Predicted effects of edits to a minibinder against a Camellia sinensis protein

The target is a pectinesterase inhibitor domain-containing protein from Camellia sinensis.

Target sequence: MKSTTDWITEICSKTQNPSLCLQTLPRPSGGDRKALGQISINMTQTNAKQTSNLITSLSKQATDPKLRNIHSMCAENYKDAINNLNQAKNAMNSGDFDGMNAKASAAETDSSICEDGFQRTPKPFQLQQANKKVSELL

Starting binder sequence: SIDEEILKKAKEILDEIERNIEKEPTEKSKRIIKQIVAILYDIYFNSDDEEIAEKARELLKQAKELLKKVKAEERRREKENS

Computed backbone of the complex, before any changes:
């Protein structure tokens, strides 16, 4: 049977940024699928909160009202993503893995709509990295 | 205005996708929704009319929620085929 470390490496190798995934996953001593899922959701949620804070800060710095509004819409989308990740965590803890997958997919959609908006404007490098990190952990 | 007509058509298409969600291929529906999102952002950025810009923002929220529903239908179909 594969060890927990082997499963973590395999899971991360299938993400868009395996190095980021490996860097952010803690190494639990047990091979508990629920514990691994919990850790993954918590890391994604932490990064989503950090991205939401960055967007809010950039919105306050923007002088162009249309750019400020796009940042505000993205902040709202990341708030929705954080709520969906909370629900995914609750579903996973209840053993509802289908519900967990649905809520994680919803959070990915929230961040994807924000990314589509930035295709119309240059986005700051920090926001590009934050969006990429959230998407790759989902 | 041209923007108003585009917003009206975008809403009609989103409503039709929702009504036919179980009949249409989910990849087609997702692609059309994403095209509409791009159009709505273009109107939002380029409109001088605040009422039109707000309608575009409202439709962006509708498109986001519809995309979630289409993805849920996609997962339902995948479970039926496994």
């Amino acid at each position: 049977m594969k060890s927990t470390t082997d499963w973590i490496t395999e899971i991360c190798s299938k993400t868009q940024n395996p190095s980021l995934c490996l860097q952010t996953l803690p190494r639990p001593s047990g091979g508990d699928r629920k514990a691994l899922g919990q850790i993954s959701i918590n890391m994604t949620q932490t990064n989503a909160k950090q991205t939401s804070n960055l967007i809010t800060s950039l919105s306050k710095q923007a002088t162009d009202p249309k750019l400020r509004n796009i940042h505000s819409m993205c902040a709202e989308n990341y708030k929705d993503a954080i709520n969906n990740l909370n629900q995914a965590k609750n579903a996973m803890n209840s053993g509802d893995f289908d519900g967990m997958n649905a809520k994680a997919s919803a959070a990915e959609t929230d961040s994807s709509i924000c990314e589509d908006g930035f295709q119309r404007t240059p986005k700051p490098f920090q926001l590009q990295q934050a969006n990429k990190k959230v998407s790759e952990l989902l | 205005s041209i923007d108003e007509e585009i917003l009206k058509k975008a809403k009609e298409i989103l409503d039709e996708i929702e009504r036919n969600i179980e009949k249409e291929p989910t990849e087609k529906s997702k692609r059309i929704i994403k095209q509409i999102v791009a159009i709505l952002y273009d109107i939002y950025f380029n409109s001088d009319d605040e009422e039109i810009a707000e309608k575009a923002r409202e439709l962006l929220k509708q498109a986001k929620e519809l995309l979630k529903k289409v993805k849920a239908e996609e997962r339902r179909r995948e479970k039926e085929n496994s």

All structures and changes in binding described here are computed, and none has been confirmed by measurement.

The first variant has glutamine in place of Arg57, in the binder's third helix. Versus the starting design, which serves as the initial reference, it is predicted to be the weaker binder. Arg57 lies against the target's Met73 and forms a salt bridge with its Glu76. Glutamine still reaches Met73 but has no charge to pair with Glu76, and the binder's Leu60 also loses touch with Met73. The missing charge pair is a likely cause, and the edit is dropped.

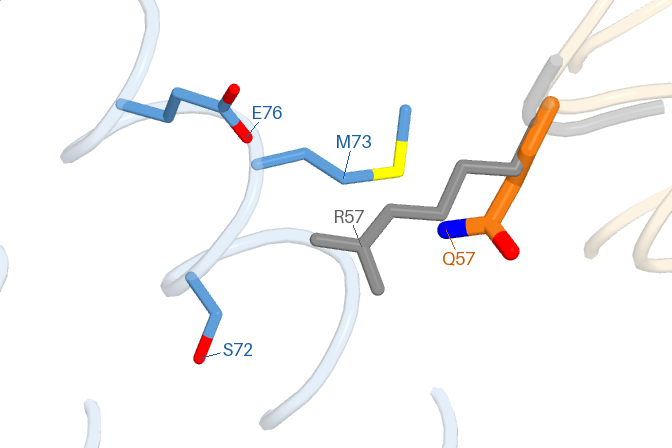
Glutamine in place of Arg57 near Ser72, Met73 and Glu76, with the old side chain gray, the new one orange and target residues blue. These views use one predicted model apiece and draw its polar contacts as dashes; the text follows the consensus of the predictions, so the two can differ.

With glutamine in place of Leu60 and tyrosine in place of Lys64, both in the third helix, predicted binding is much worse. In the reference, Leu60 rests on the target's Met73, while Lys64 hydrogen-bonds to Asn77, pairs with Asp80 and Asp110, and lies along Ile113. The variant cannot be placed reliably on the target, so its contacts are unknown. Losing a hydrophobic contact and losing the charge between two aspartates could each be costly, and neither edit is kept.

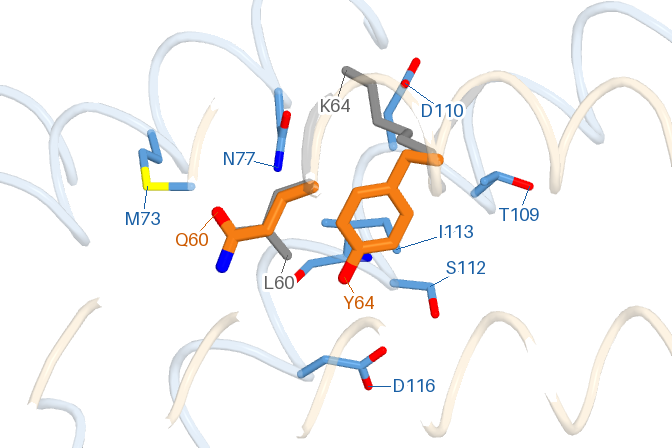
Glutamine in place of Leu60 and tyrosine in place of Lys64, superposed on the reference pose, near the target's Met73, Asn77, Asp110 and Ile113.

With phenylalanine in place of Tyr44 in the second helix and methionine in place of Arg75 in the third, the computed affinity rises. Tyr44 contacts the target's Asn69, Ile70 and Met73, whereas phenylalanine retains only Asn69. Methionine gives up the arginine's hydrogen bond to the target's Ser105 but lies across Asn101, Ala102 and Ser105, a small, uncharged patch that may suit a flexible nonpolar chain. The backbone of the binder's Ala38 also gains a hydrogen bond to the target's Arg120. Neither edit can be credited alone, and both enter the reference.

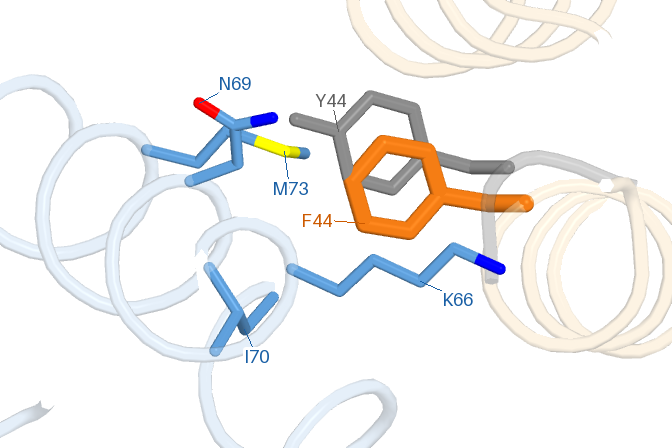
Phenylalanine in place of Tyr44, with the target's Lys66, Asn69, Ile70 and Met73.

Relative to this reference, a variant with proline in place of Ala38, in the second helix, and serine in place of Leu60 is expected to bind more weakly. Proline touches the target's Arg120 without the backbone hydrogen bond, and serine no longer reaches Met73. The binder's Lys34 loses its bonds to the target's Ser112 and Asp116, and its Tyr41 trades a hydrogen bond to the Ile113 backbone for one to Asn77. Proline may distort the helix and serine may leave a gap. Both are discarded.

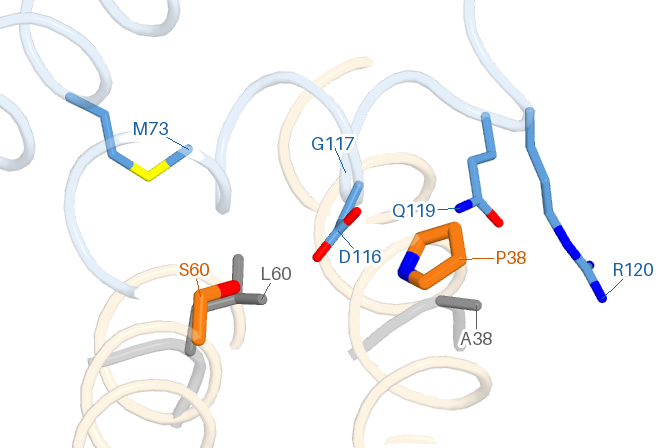
Proline in place of Ala38 and serine in place of Leu60, with the target's Met73, Asp116 and Arg120.

For arginine in place of Lys71, in the third helix, the prediction is worsened binding. Arginine preserves the lysine's salt bridge with the target's Glu108 and hydrogen bond to Thr109, and adds hydrogen bonds to Ser105. Farther away, backbone hydrogen bonds from the binder's Ala38 and Phe45 to the target's Arg120 and Lys66, respectively, disappear. The local contacts do not explain the decline, though the larger group may alter how the binder sits. Lys71 stays.

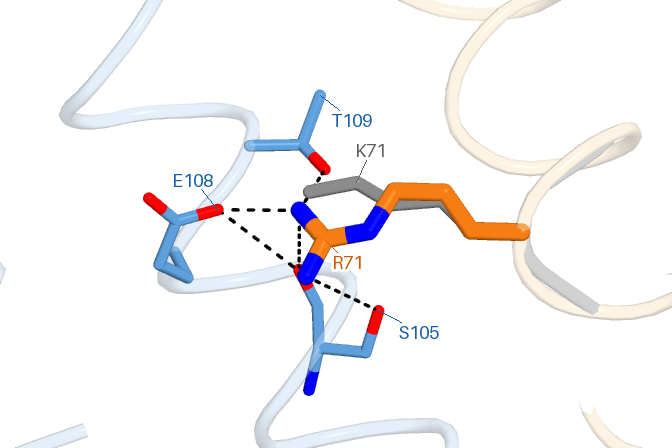
Arginine in place of Lys71, with the target's Ser105, Glu108 and Thr109.

With glutamine in place of Glu58, also in the third helix, the modelled affinity stays about where it was. Neither residue makes a lasting contact with the target, so removing this charge probably matters little at the interface. The binder's Phe45 gains contact with the target's Arg120 without evident benefit, and the reference is unchanged.

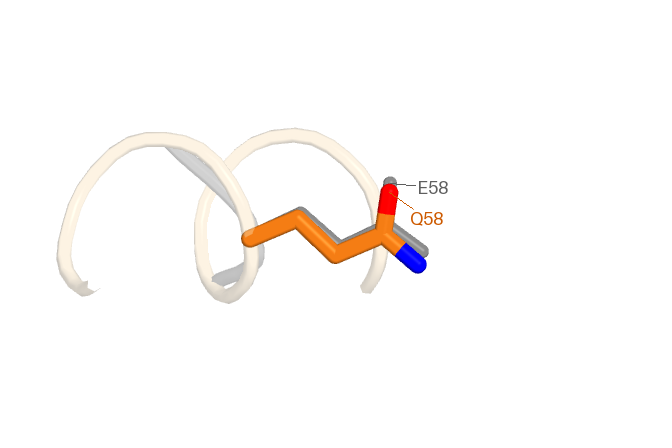
Glutamine in place of Glu58, with no target residue near enough to be drawn.

A variant with leucine in place of Phe45, near the end of the second helix, is predicted to bind more strongly than the reference. Phenylalanine contacts the target's Lys66 and Thr121 and makes a backbone hydrogen bond to Lys66. Leucine instead settles against Ile70 and Arg120, and the binder's Phe44 now reaches Met73. The smaller, branched side chain appears to fit this surface better, even though the binder's Tyr41 loses contact with Ile70 and its Ser47 loses a backbone hydrogen bond to Lys66. Leu45 is carried forward.

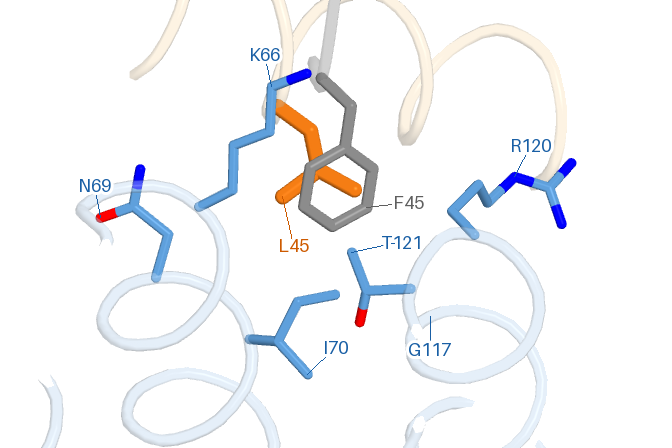
Leucine in place of Phe45, with the target's Lys66, Ile70, Arg120 and Thr121.

With leucine in place of Tyr41 and arginine in place of Leu45, both in the second helix, computed binding holds steady. Tyr41 covers the target's Ile113, Asp116, Gly117 and Arg120 and hydrogen-bonds to the Ile113 backbone. Leucine lacks that bond and touches Met73, Asp116 and Gly117. Arg45 retains Ile70 and hydrogen-bonds to the backbone of Asp116 and Gly117. Elsewhere, the binder's Asn46 and Asp48 gain bonds to the target's Lys66, while its Lys34 and Leu60 lose their contacts. Gains and losses seem to cancel, and the pair is not adopted.

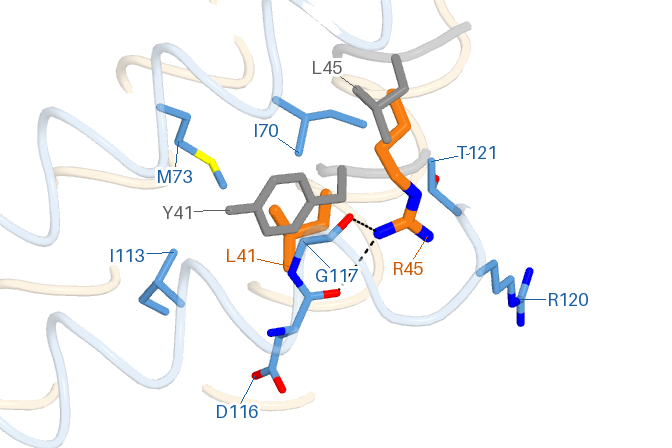
Leucine in place of Tyr41 and arginine in place of Leu45, with the target's Ile70, Met73, Ile113, Asp116, Gly117 and Arg120.

With glycine in place of Ala38, the expected affinity is essentially unchanged. In the current reference the alanine only grazes the target's Arg120, and glycine does the same. The methyl group therefore seems to add little, and the reference keeps Ala38.

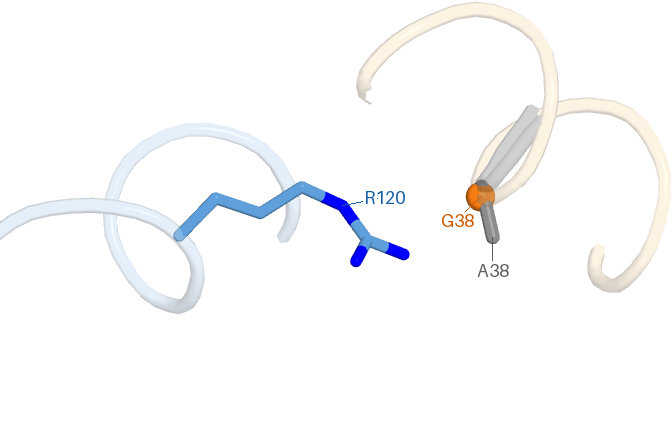
Glycine in place of Ala38, beside the target's Arg120.

Against the reference, the variant with glutamine in place of Lys64 is predicted to be the weaker binder. Glutamine hydrogen-bonds to the target's Asn77 and Asp110 and still touches Ile113, but the lysine's salt bridges with Asp80 and Asp110 are gone. The binder's Lys68 picks up Asp80, apparently without making up the loss. This single edit suggests that the acidic site needs a positive charge more than a neutral hydrogen-bond donor, and Lys64 is retained.

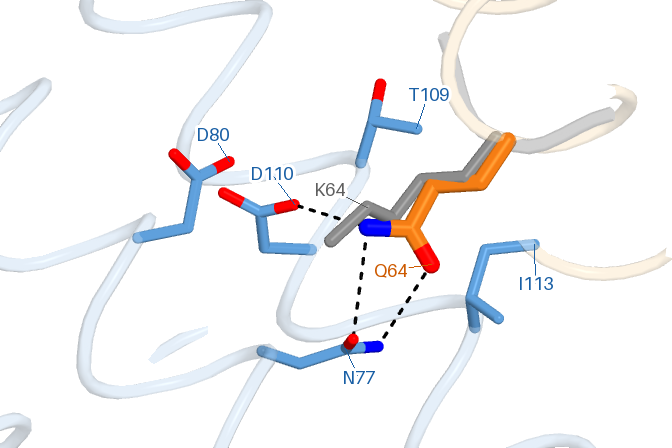
Glutamine in place of Lys64, with the target's Asn77, Asp80, Asp110 and Ile113.

For tryptophan in place of Tyr41, the computed verdict is steady binding. Tryptophan keeps the tyrosine's contacts, including the hydrogen bond to the target's Ile113 backbone, and extends to Ile70 and Met73. However, the binder's Phe44 loses Met73, and its Lys34 loses Ser112 and Asp116. The larger ring may gain surface at the expense of its neighbors, and the edit is not kept.

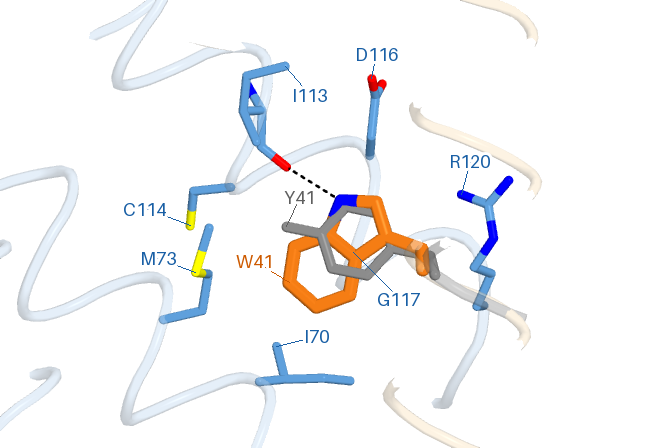
Tryptophan in place of Tyr41, with the target's Ile70, Met73, Ile113, Asp116 and Arg120.

With arginine in place of Lys9, in the first helix, together with tryptophan in place of Tyr41, the predicted affinity again stays level. Position 9 has no stable contact with the target as either residue. Tryptophan makes the same contacts as before, and the binder's Lys34 again loses its partners. The added edit appears neutral, and the reference stands.

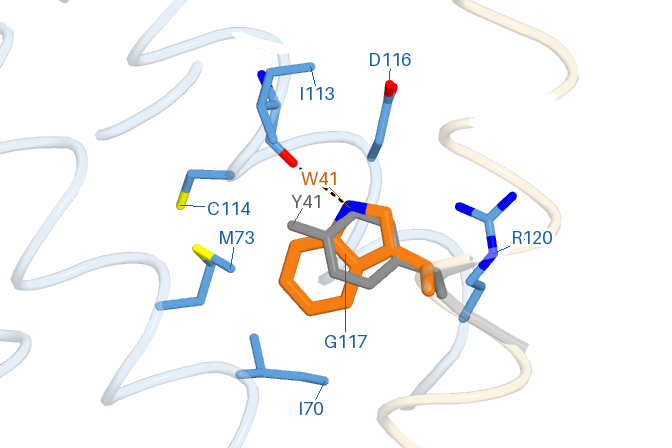
Tryptophan in place of Tyr41 in the variant that also carries Arg9, with the target's Ile70, Met73, Ile113 and Arg120.

A variant with arginine in place of Val37, in the second helix, and glutamate in place of Leu60 is expected to bind far more weakly than the reference. The binder shifts on the target. Arginine touches the target's Ile113 as valine does, but glutamate leaves Met73 and only brushes Ile113. The binder's Lys34 and Tyr41 also lose their polar bonds. Both edits put charges against hydrophobic side chains, which plausibly unseats the binder, although their shares cannot be separated. Neither is kept.

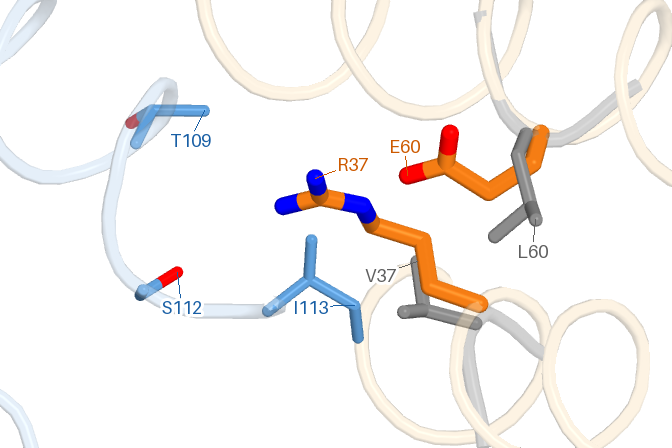
Arginine in place of Val37 and glutamate in place of Leu60, with the old binder superposed on the new pose, near the target's Thr109, Ser112 and Ile113.

With tryptophan in place of Tyr41 and isoleucine in place of Leu60, modelled binding is steady. Tryptophan repeats its wider contacts, again at the cost of those made by the binder's Lys34, and isoleucine rests on the target's Met73 as leucine does. Each variant with a polar or charged residue at position 60 fares worse, always alongside a second edit, so this result is consistent with a need for hydrophobic bulk there. The reference remains as it is.

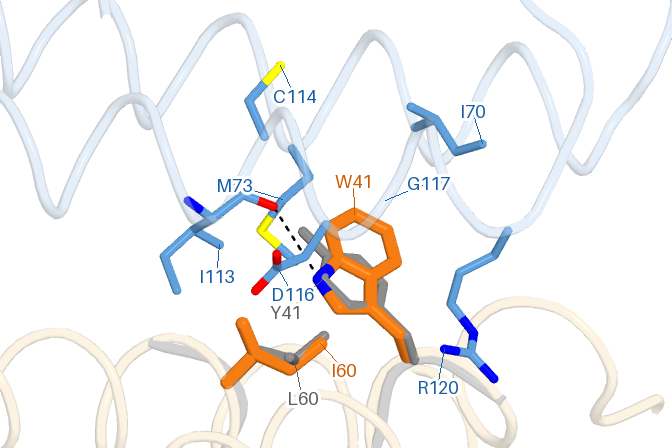
Tryptophan in place of Tyr41 and isoleucine in place of Leu60, with the target's Ile70, Met73, Ile113 and Arg120.

With histidine in place of both Asp42, in the second helix, and Met75, the computed affinity falls sharply. Asp42 forms a salt bridge with the target's Arg120, whereas His42 makes no lasting contact. Met75 lies on the target's Asn101 and Ala102, whereas His75 only skims Asp98. The mostly neutral, rigid ring seems to replace neither the negative charge nor the flexible chain. Either loss could dominate, and both edits are dropped.

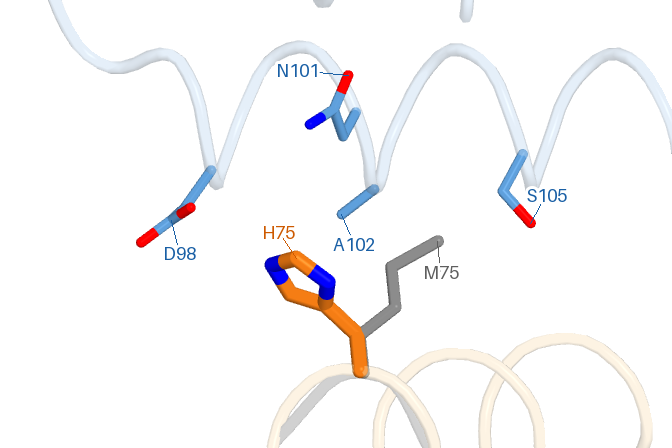
Histidine in place of Met75, with the target's Asp98, Asn101, Ala102 and Ser105.

Versus the reference, a variant with glutamate in place of Lys34, in the second helix, and serine in place of Arg57 is predicted to be a much weaker binder. Lys34 bonds to the target's Ser112 and Asp116, and Arg57 engages Ser72, Met73 and Glu76. Neither replacement holds a contact. Other variants lose the Lys34 bonds without a net penalty, while glutamine at position 57 is unfavorable alone, so the loss of Arg57 probably contributes. Repulsion between the binder's Glu34 and the target's Asp116 may add to it. Neither edit is retained.

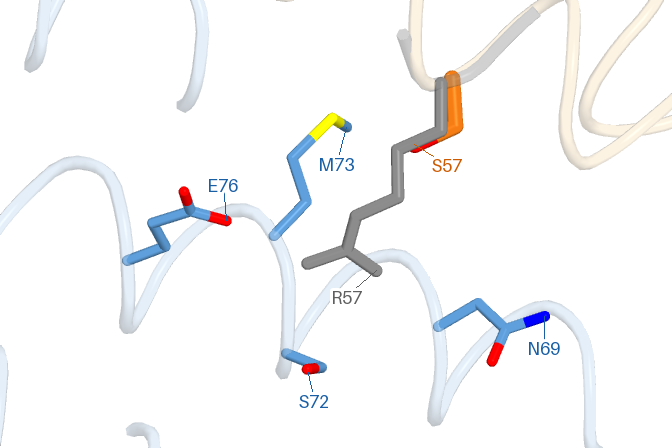
Serine in place of Arg57, with the target's Asn69, Ser72, Met73 and Glu76.

The best design overall carries phenylalanine in place of Tyr44, leucine in place of Phe45 and methionine in place of Arg75. Its interface is modelled with confidence, and it is predicted to bind far better than the starting design.

Final binder sequence: SIDEEILKKAKEILDEIERNIEKEPTEKSKRIIKQIVAILYDIFLNSDDEEIAEKARELLKQAKELLKKVKAEEMRREKENS

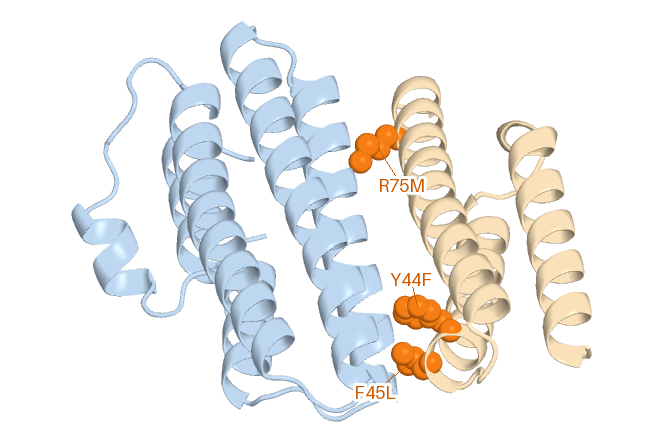
The final complex, with the target pale blue, the binder pale orange and the side chains that differ from the start as orange spheres.

For this target, the predictions favor a binder whose second and third helices cover Ile70, Met73 and Ile113 with largely nonpolar side chains. On the binder, these are valine at 37, tyrosine or tryptophan at 41, phenylalanine at 44, leucine rather than phenylalanine at 45, and leucine or isoleucine at 60. Methionine at 75, favored together with Phe44, extends the interface to the target's Asn101 and Ala102.

Around this core, the predictions favor complementary charges. The clearest cases are the binder's Arg57 facing Glu76 and its Lys64 between Asp80 and Asp110. Its Asp42 facing Arg120 and Lys34 near Asp116 are supported only by paired edits, and lysine is preferred to arginine at 71. The changes to avoid are neutralizing binder positions 57 or 64 and, on the evidence of pairs, placing a polar residue at 60, arginine at 37, proline at 38, glutamate at 34 or histidine at 42 and 75. Conservative edits away from the interface, at 9 and 58, bring no predicted gain.